Designing a minibinder for a Ruminococcus DUF2262 protein

The target is a DUF2262 domain-containing protein from Ruminococcus, possibly a single domain of it.

Target sequence: MSFLDKLFGKERKPKPEPYTVDTEFGKFTMEYWDKEKTKPCYAYLGFAEWTDESGTYDIYNVEIDCDSEETFEMKNGLATLKKLMSEQEFWLERARQGAAEYFLTEDGTVLTWVEDENGTEVELPPEEFKKLLHVVSIHIYADDNICLVLDGSYNGNSLYTDHCISVSLNSKGEVEGCSL

Starting binder sequence: MNPDNLDDLEFLIAFFSRIVNRVVRKLFKYKKNGAPKEAYEEALDDLEEYRQEKVYYEYLYYEQSQ

A model of the two together, with the target as the first chain:
């Protein structure tokens, strides 16, 4: 689609309706590989509320895989999301700890990409680093593994520029990986 | 940019992932600061559009890697 088509494409052509489901956490919408919405991803996108020590806010990227690639049902994933939402402090702490350990230096500080006045990357004590992080995205996989994406800033600068921290956990809350 | 090249597809996926992150950060600030409804809704529309771009290039990457 050209730039001009996007600019003038506001005119009222019907667009395909995605499949949606109402849940206790709000409306979740099937993702599709194509703009015509004919090739379902077998994963839903929705929102959820998160509460941490800085207050309550919306997570705009909550993705839940269907129970399999043969069904639009997401019973397993909704049960897992309910577990996450009922134990937010536990899951947040596990993800924060995983992120801190991933960037941990030999000196026991956590490396960030924020630069001080001399152009030196700032290193923070682990507990100070962890308190800067908040959940911005959740992905619940068909096998009940979970990715929590964390973001944060230090002195007004994003900790890892445009990157957020992806923390992979199993259904028991054990950290299995971390990446940018 | 060539969608038949896995390196170009990886670049596009990463590019749109970073744009999605910036829109999510904007939404977070808008909600916290009480932005006008119209600005908030425009950002939600942007999020949907950019996520769809990311998903499209992920699909192409998946097909090329088979």
């Amino acid at each position: 689609m050209s730039f001009l088509d996007k600019l003038f494409g506001k005119e009222r052509k019907p667009k395909p309706e995605p499949y949606t489901v109402d849940t206790e956490f709000g409306k979740f919408t099937m993702e599709y590989w194509d703009k015509e919405k004919t090739k379902p991803c077998y994963a839903y996108l929705g929102f959820a509320e998160w509460t941490d020590e800085s207050g309550t806010y919306d997570i705009y990227n909550v993705e839940i895989d269907c129970d399999s690639e043969e069904t639009f049902e997401m019973k397993n994933g909704l049960a897992t999301l309910k577990k996450l939402m009922s134990e937010q402090e536990f899951w947040l702490e596990r993800a924060r700890q995983g992120a801190a350990e991933y960037f941990l230096t030999e000196d026991g500080t956590v490396l960030t990409w924020v630069e001080d006045e001399n152009g030196t990357e700032v290193e923070l004590p682990p507990e100070e680093f962890k308190k800067l992080l908040h959940v911005v995205s959740i992905h619940i996989y068909a096998d009940d593994n979970i990715c929590l994406v964390l973001d944060g800033s230090y002195n007004g600068n994003s900790l890892y520029t445009d990157h957020c921290i992806s923390v992979s956990l199993n259904s028991k809350g054990e950290v299995e990986g971390c990446s940018l | 940019m060539n969608p038949d090249n896995l390196d170009d597809l990886e670049f596009l996926i990463a590019f749109f992932s970073r744009i999605v992150n910036r829109v999510v950060r904007k939404l977070f600030k808008y909600k916290k600061n009480g932005a006008p409804k119209e600005a908030y809704e425009e950002a939600l529309d942007d999020l949907e559009e950019y996520r769809q771009e990311k998903v499209y290039y992920e699909y192409l990457y998946y097909e090329q890697s088979q």

Every structure here, and every rise, fall or standstill in affinity, is computed rather than measured.

The first step makes p.Glu48Tyr and p.Gln66Lys in the binder, at helix and loop positions with no steady target contact. Predicted affinity is about the same, so the starting design remains the incumbent, the best so far and the base for further changes. Tyr48 only grazes target Leu45, and Lys66 finds no partner.

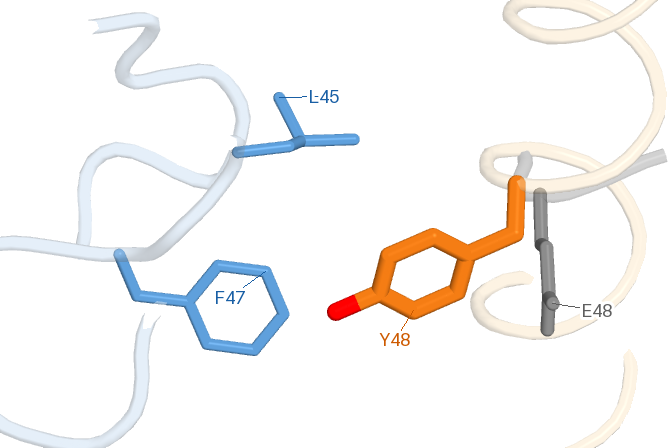
Binder change p.Glu48Tyr, with the old side chain gray, the new one orange, and target Leu45 and Phe47 blue. Here and below, any dashes link polar atoms that lie close in one sampled model; the text goes by what most predictions agree on, which may be fewer bonds.

Step two pairs p.Arg18Asn with p.Phe28Leu in the binder's first helix, where Arg18 rests against target Asp162 and Phe28 against target Tyr57 and His134. Predicted affinity hardly moves. Asn18 skims the target, while Leu28 meets its Tyr57 and Tyr60, suggesting that position 28 can do without an aromatic ring.

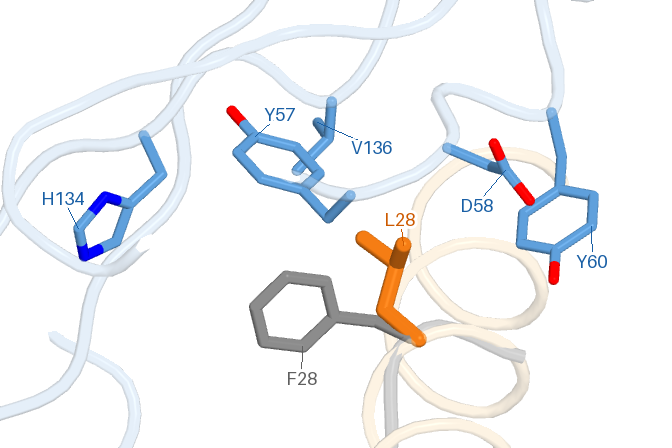
Change p.Phe28Leu beside target Tyr57, Tyr60 and His134.

In the second helix, p.Leu47Met replaces a leucine that brushes target Tyr60 and Asn61, and p.Glu58Leu a glutamate that brushes target Trp33. Together they give lower predicted affinity, and the binder cannot be placed reliably. Such faint original contacts do not explain the loss.

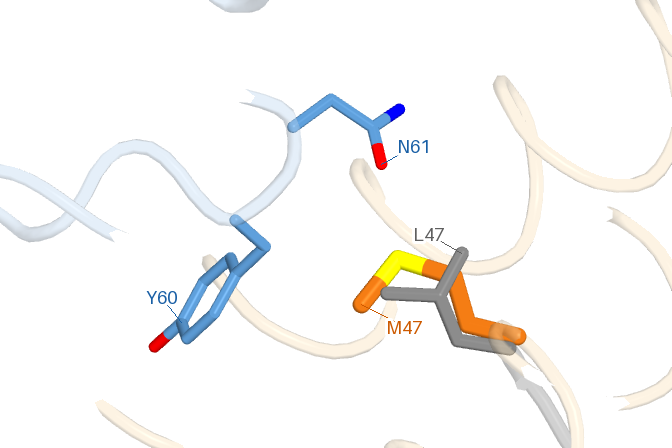
Change p.Leu47Met, overlaid on the incumbent's pose, near target Tyr60 and Asn61.

Step four combines p.Arg25Lys, p.Phe28Gly and p.Arg51Met. Binder Arg25 forms a salt bridge with target Asp151 and hydrogen bonds to the backbone of Thr161 and His163. Binder Arg51 bridges to target Glu31 and Glu63, and Phe28 lies on target Tyr57 and His134. Predicted affinity is lower, with no dependable bound structure. Lost polar contacts or a helix loosened by glycine could be responsible.

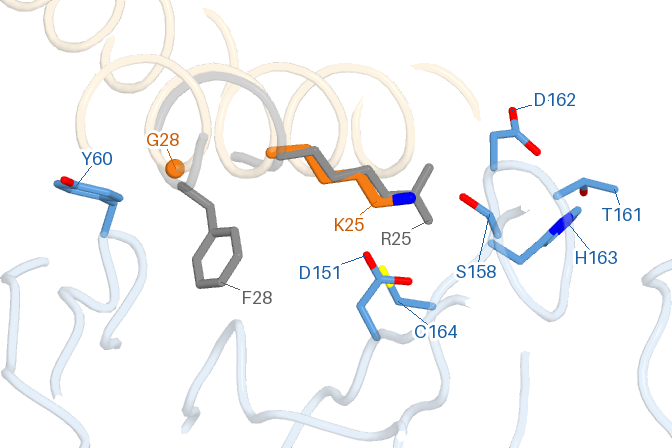
Changes p.Arg25Lys and p.Phe28Gly with target Tyr60, Asp151, Thr161 and His163.

Next come p.Tyr40Asp and p.Glu58Asp. Binder Tyr40 leans on and hydrogen bonds to target Tyr60, whereas Glu58 just reaches target Trp33. The pair has lower predicted affinity and an uncertain placement. Aspartate at 40 may be unwelcome near target Asp58, though neither change is tested alone.

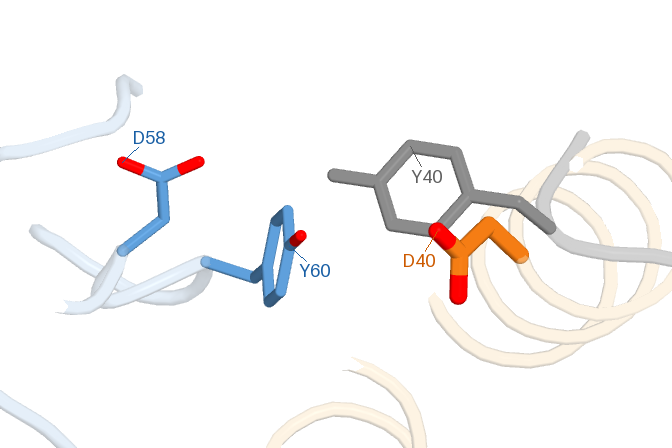
Change p.Tyr40Asp near target Asp58 and Tyr60.

Step six, p.Arg22Ala with p.Glu53Arg, replaces residues that form salt bridges with target Asp162 and Lys35, respectively. Predicted affinity holds roughly level. Neither new side chain has a steady partner, but binder Arg18 now bridges to target Asp162, which may compensate.

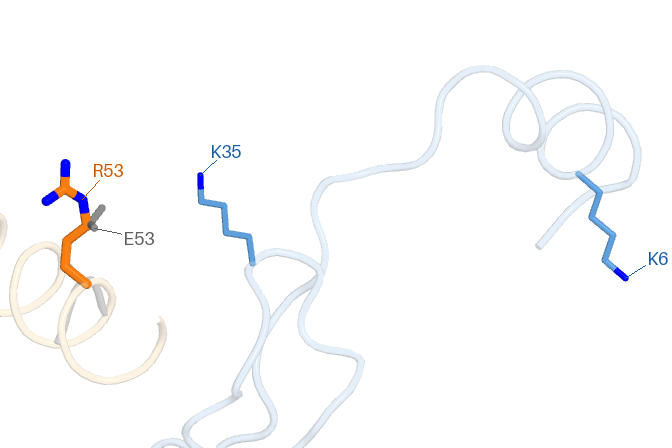
Change p.Glu53Arg with target Lys6 and Lys35.

Binder Leu27 sits against target Tyr60, and Glu58 at the edge of target Trp33. With p.Leu27Met and p.Glu58Ser, predicted affinity is essentially unchanged. Both replacements keep those contacts, so methionine seems an adequate hydrophobic substitute at 27.

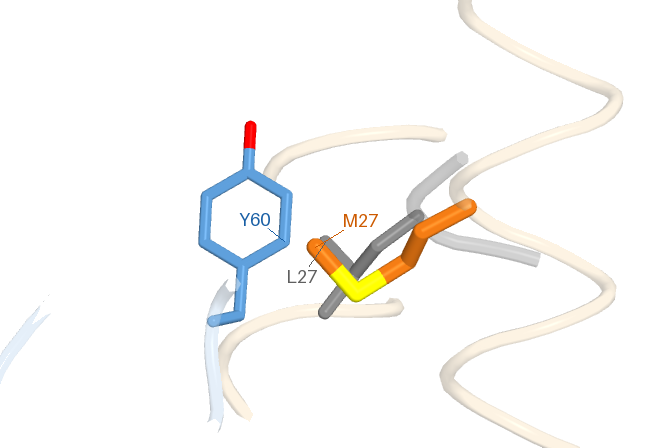
Change p.Leu27Met beside target Tyr60.

Step eight brings p.Tyr40Arg and p.Tyr59Phe. Binder Tyr40 engages target Tyr60, while Tyr59 lies against target Trp33 and hydrogen bonds to Lys39. There is little difference in predicted affinity. Arg40 makes no lasting contact, and Phe59 keeps only the Trp33 packing. Tyr40's contacts thus look dispensable, hinting that their loss alone does not explain step five.

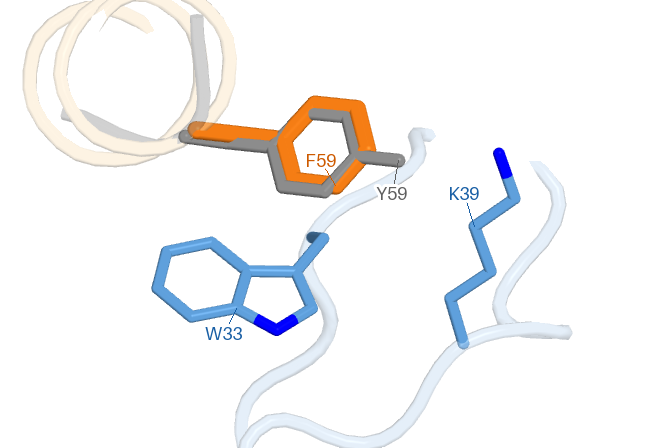
Change p.Tyr59Phe with target Trp33 and Lys39.

Step nine makes p.Phe28Asp, p.Leu44Glu and p.Glu49Tyr. Binder Phe28 touches target Tyr57 and His134, Leu44 nestles against target Phe47 and Tyr60, and Glu49 has no steady partner. Predicted affinity comes out lower, and no trustworthy complex emerges. Pressing negative charges against an aromatic patch is a likely cost.

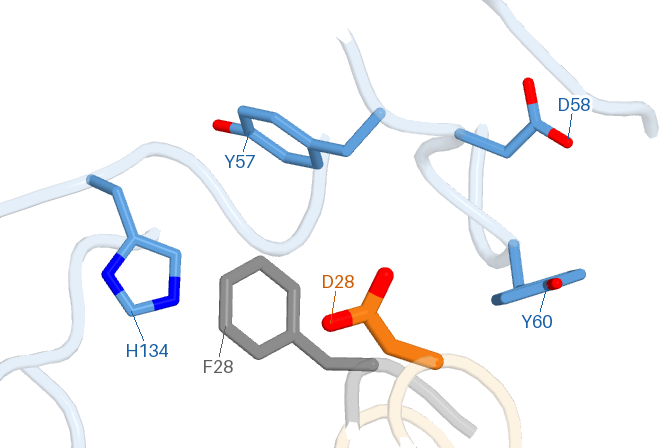
Change p.Phe28Asp among target Tyr57, Asp58, Tyr60 and His134.

Then p.Arg51His and p.Tyr59Met replace the arginine paired with target Glu31 and Glu63 and the tyrosine touching target Trp33 and Lys39. The result is lower predicted affinity, with the binding geometry unresolved. Histidine may be too short and rigid for this polar site, and methionine may fit Trp33 less well.

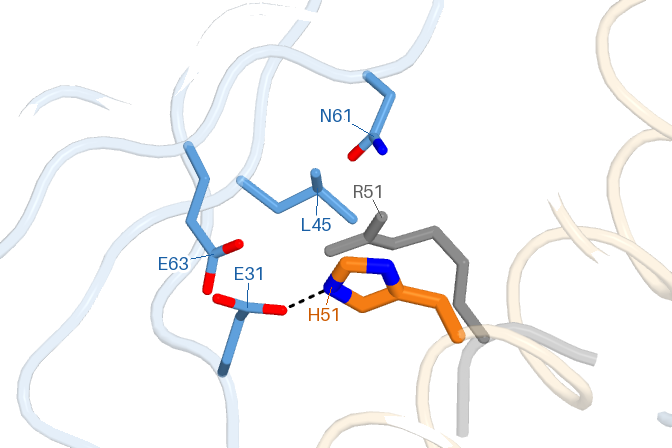
Change p.Arg51His with target Glu31, Asn61 and Glu63.

Step eleven applies p.Asn21Val, p.Arg22His and p.Arg25Thr to residues that all contact the target loop around Asp162. Affinity is predicted to be lower, and the binder has no clear placement. Since Arg22 was replaceable in step six, suspicion falls more on the other changes, particularly threonine's inability to form Arg25's salt bridge to target Asp151.

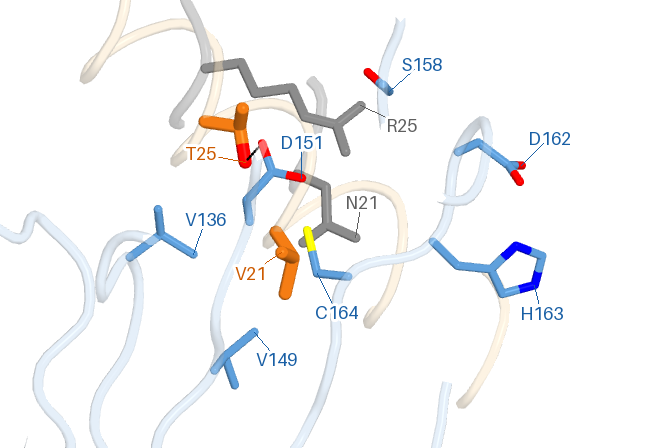
Changes p.Arg25Thr and p.Asn21Val with target Val149, Asp151, Asp162 and Cys164.

Step twelve joins p.Glu49Thr, at an unengaged position, to p.Arg51Lys, at the partner of target Glu31 and Glu63. Predicted affinity stays about where it was. Thr49 remains unengaged, while Lys51 keeps both salt bridges and hydrogen bonds to target Asn61, apparently standing in well for arginine.

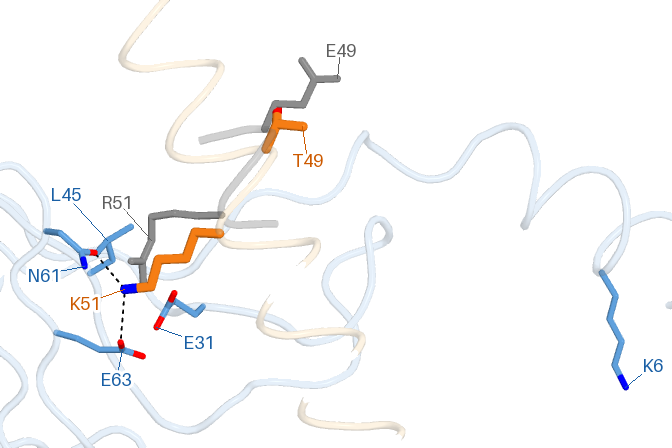
Changes p.Arg51Lys and p.Glu49Thr with target Lys6, Glu31, Asn61 and Glu63.

In the first helix, p.Arg18Glu, p.Leu27Lys and p.Phe28Trp alter residues lying against target Asp162, Tyr60, and Tyr57 with His134, respectively. Predicted affinity is lower, and the new contacts cannot be assigned reliably. Glu18 may repel target Asp162, although lysine's charge or tryptophan's bulk could also matter.

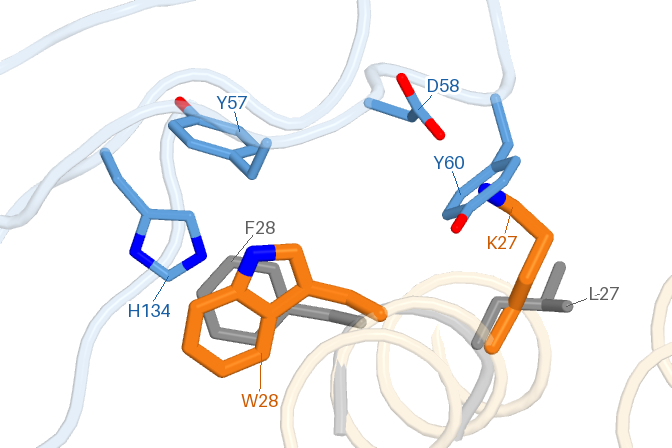
Changes p.Phe28Trp and p.Leu27Lys, overlaid on the incumbent's pose, near target Tyr57, Tyr60 and His134.

Step fourteen makes p.Arg22Gln, p.Phe28Arg and p.Arg51Gln, still on the starting design. Binder Arg22 pairs with target Asp162, Phe28 touches target Tyr57 and His134, and Arg51 pairs with target Glu31 and Glu63. Predicted affinity is much higher, and all three changes enter the new incumbent. Gln51 hydrogen bonds to target Asn61, Arg28 lies along target His134, and Gln22 grazes target Asp162, whose salt bridge passes to binder Arg18. Glutamine may fit neatly at 51, or arginine may suit the acidic surroundings of 28. No change is isolated, however, and these contacts do not explain so large a gain.

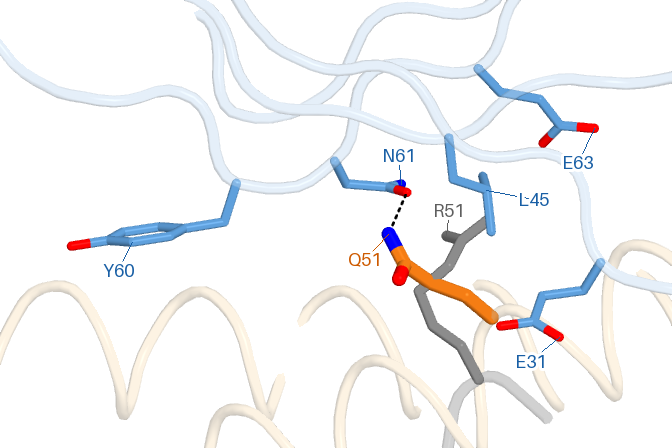
Change p.Arg51Gln with target Glu31, Tyr60, Asn61 and Glu63.

Step fifteen adds p.Glu48Tyr and p.Glu58Arg, replacing glutamates with no steady target contact in this incumbent. Predicted affinity is higher, and both are carried forward. Tyr48 hydrogen bonds to target Glu31 and rests against it and Leu45. Arg58 forms a salt bridge with target Asp65 and touches His139. Elsewhere, binder Phe16 and Tyr50 meet target Leu4. The charge reversal plausibly suits this acidic patch, but Tyr48, despite the neutral first step, may also contribute in its new setting.

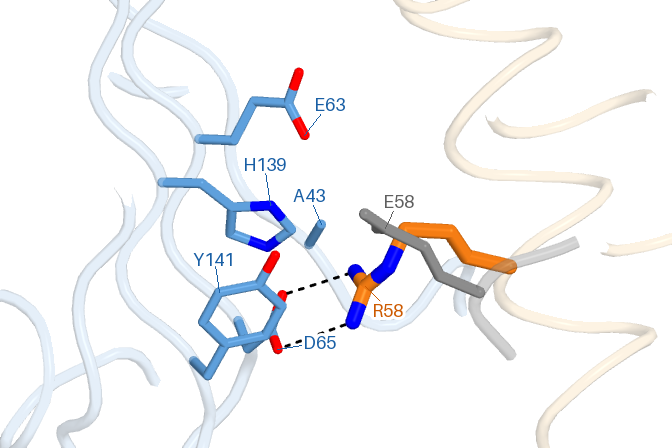
Change p.Glu58Arg with target Glu63, Asp65, His139 and Tyr141.

Step sixteen introduces p.Asn21Leu and p.Tyr62Ile. In the incumbent, Asn21 hydrogen bonds to target Ser137 and touches Cys164, while Tyr62 hydrogen bonds to target Glu69. This variant has higher predicted affinity, so both changes stay. Leu21 settles against target Val149 and Cys164, and Ile62 against target Tyr42. The added hydrophobic contact probably outweighs the lost hydrogen bonds, though each change's share is unknown.

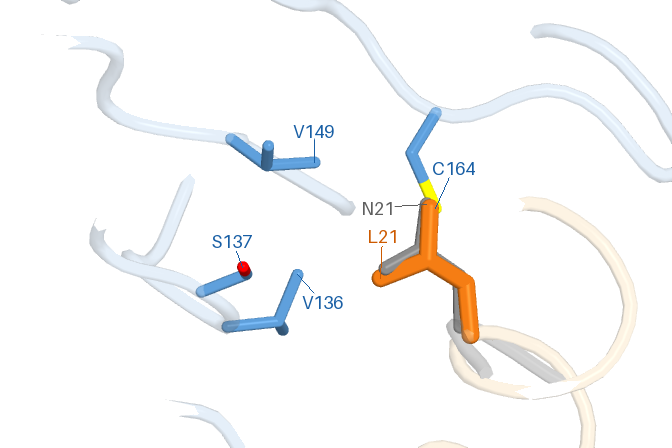
Change p.Asn21Leu with target Val136, Ser137, Val149 and Cys164.

The best design overall carries p.Asn21Leu, p.Arg22Gln, p.Phe28Arg, p.Glu48Tyr, p.Arg51Gln, p.Glu58Arg and p.Tyr62Ile. Its predicted affinity is much higher than the starting design's, and its interface is modelled with confidence.

Final binder sequence: MNPDNLDDLEFLIAFFSRIVLQVVRKLRKYKKNGAPKEAYEEALDDLYEYQQEKVYYRYLYIEQSQ

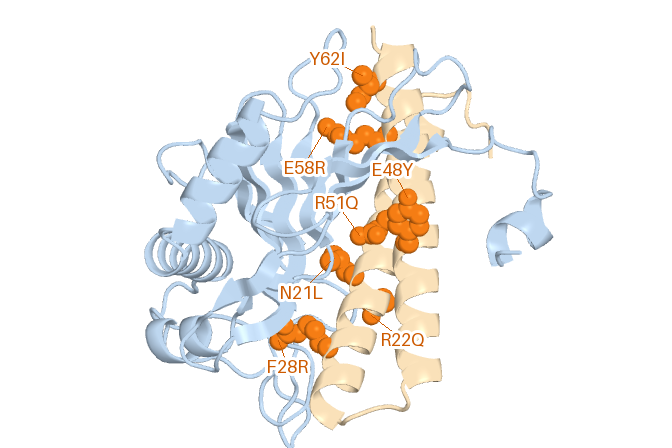
The final complex, with the target pale blue, the binder pale orange, and side chains that differ from the start as orange spheres.

The predictions favor a binder that covers this target's hydrophobic patches and answers its acidic residues. Hydrophobic side chains at binder positions 24, 27, 44 and 47 gather around target Tyr60 and Phe47. Leucine suits position 21, facing target Val149 and Cys164, while an aromatic ring at 59 and isoleucine at 62 cover target Trp33 and Tyr42. Arginines at 18, 25 and 58 pair with target Asp162, Asp151, and Glu63 with Asp65, respectively. Position 51 appears to need a flexible hydrogen bond donor or positive charge near target Asn61, with glutamine in the best design, alongside Arg28 against target His134 and Tyr48 bonded to target Glu31.

The predictions disfavor designs with acidic residues at binder positions 18, 28, 40 or 44, glycine or tryptophan at 28, methionine or histidine at 51, or a replacement for Arg25. Each of these was tried alongside other changes, so the individual warnings remain inferences.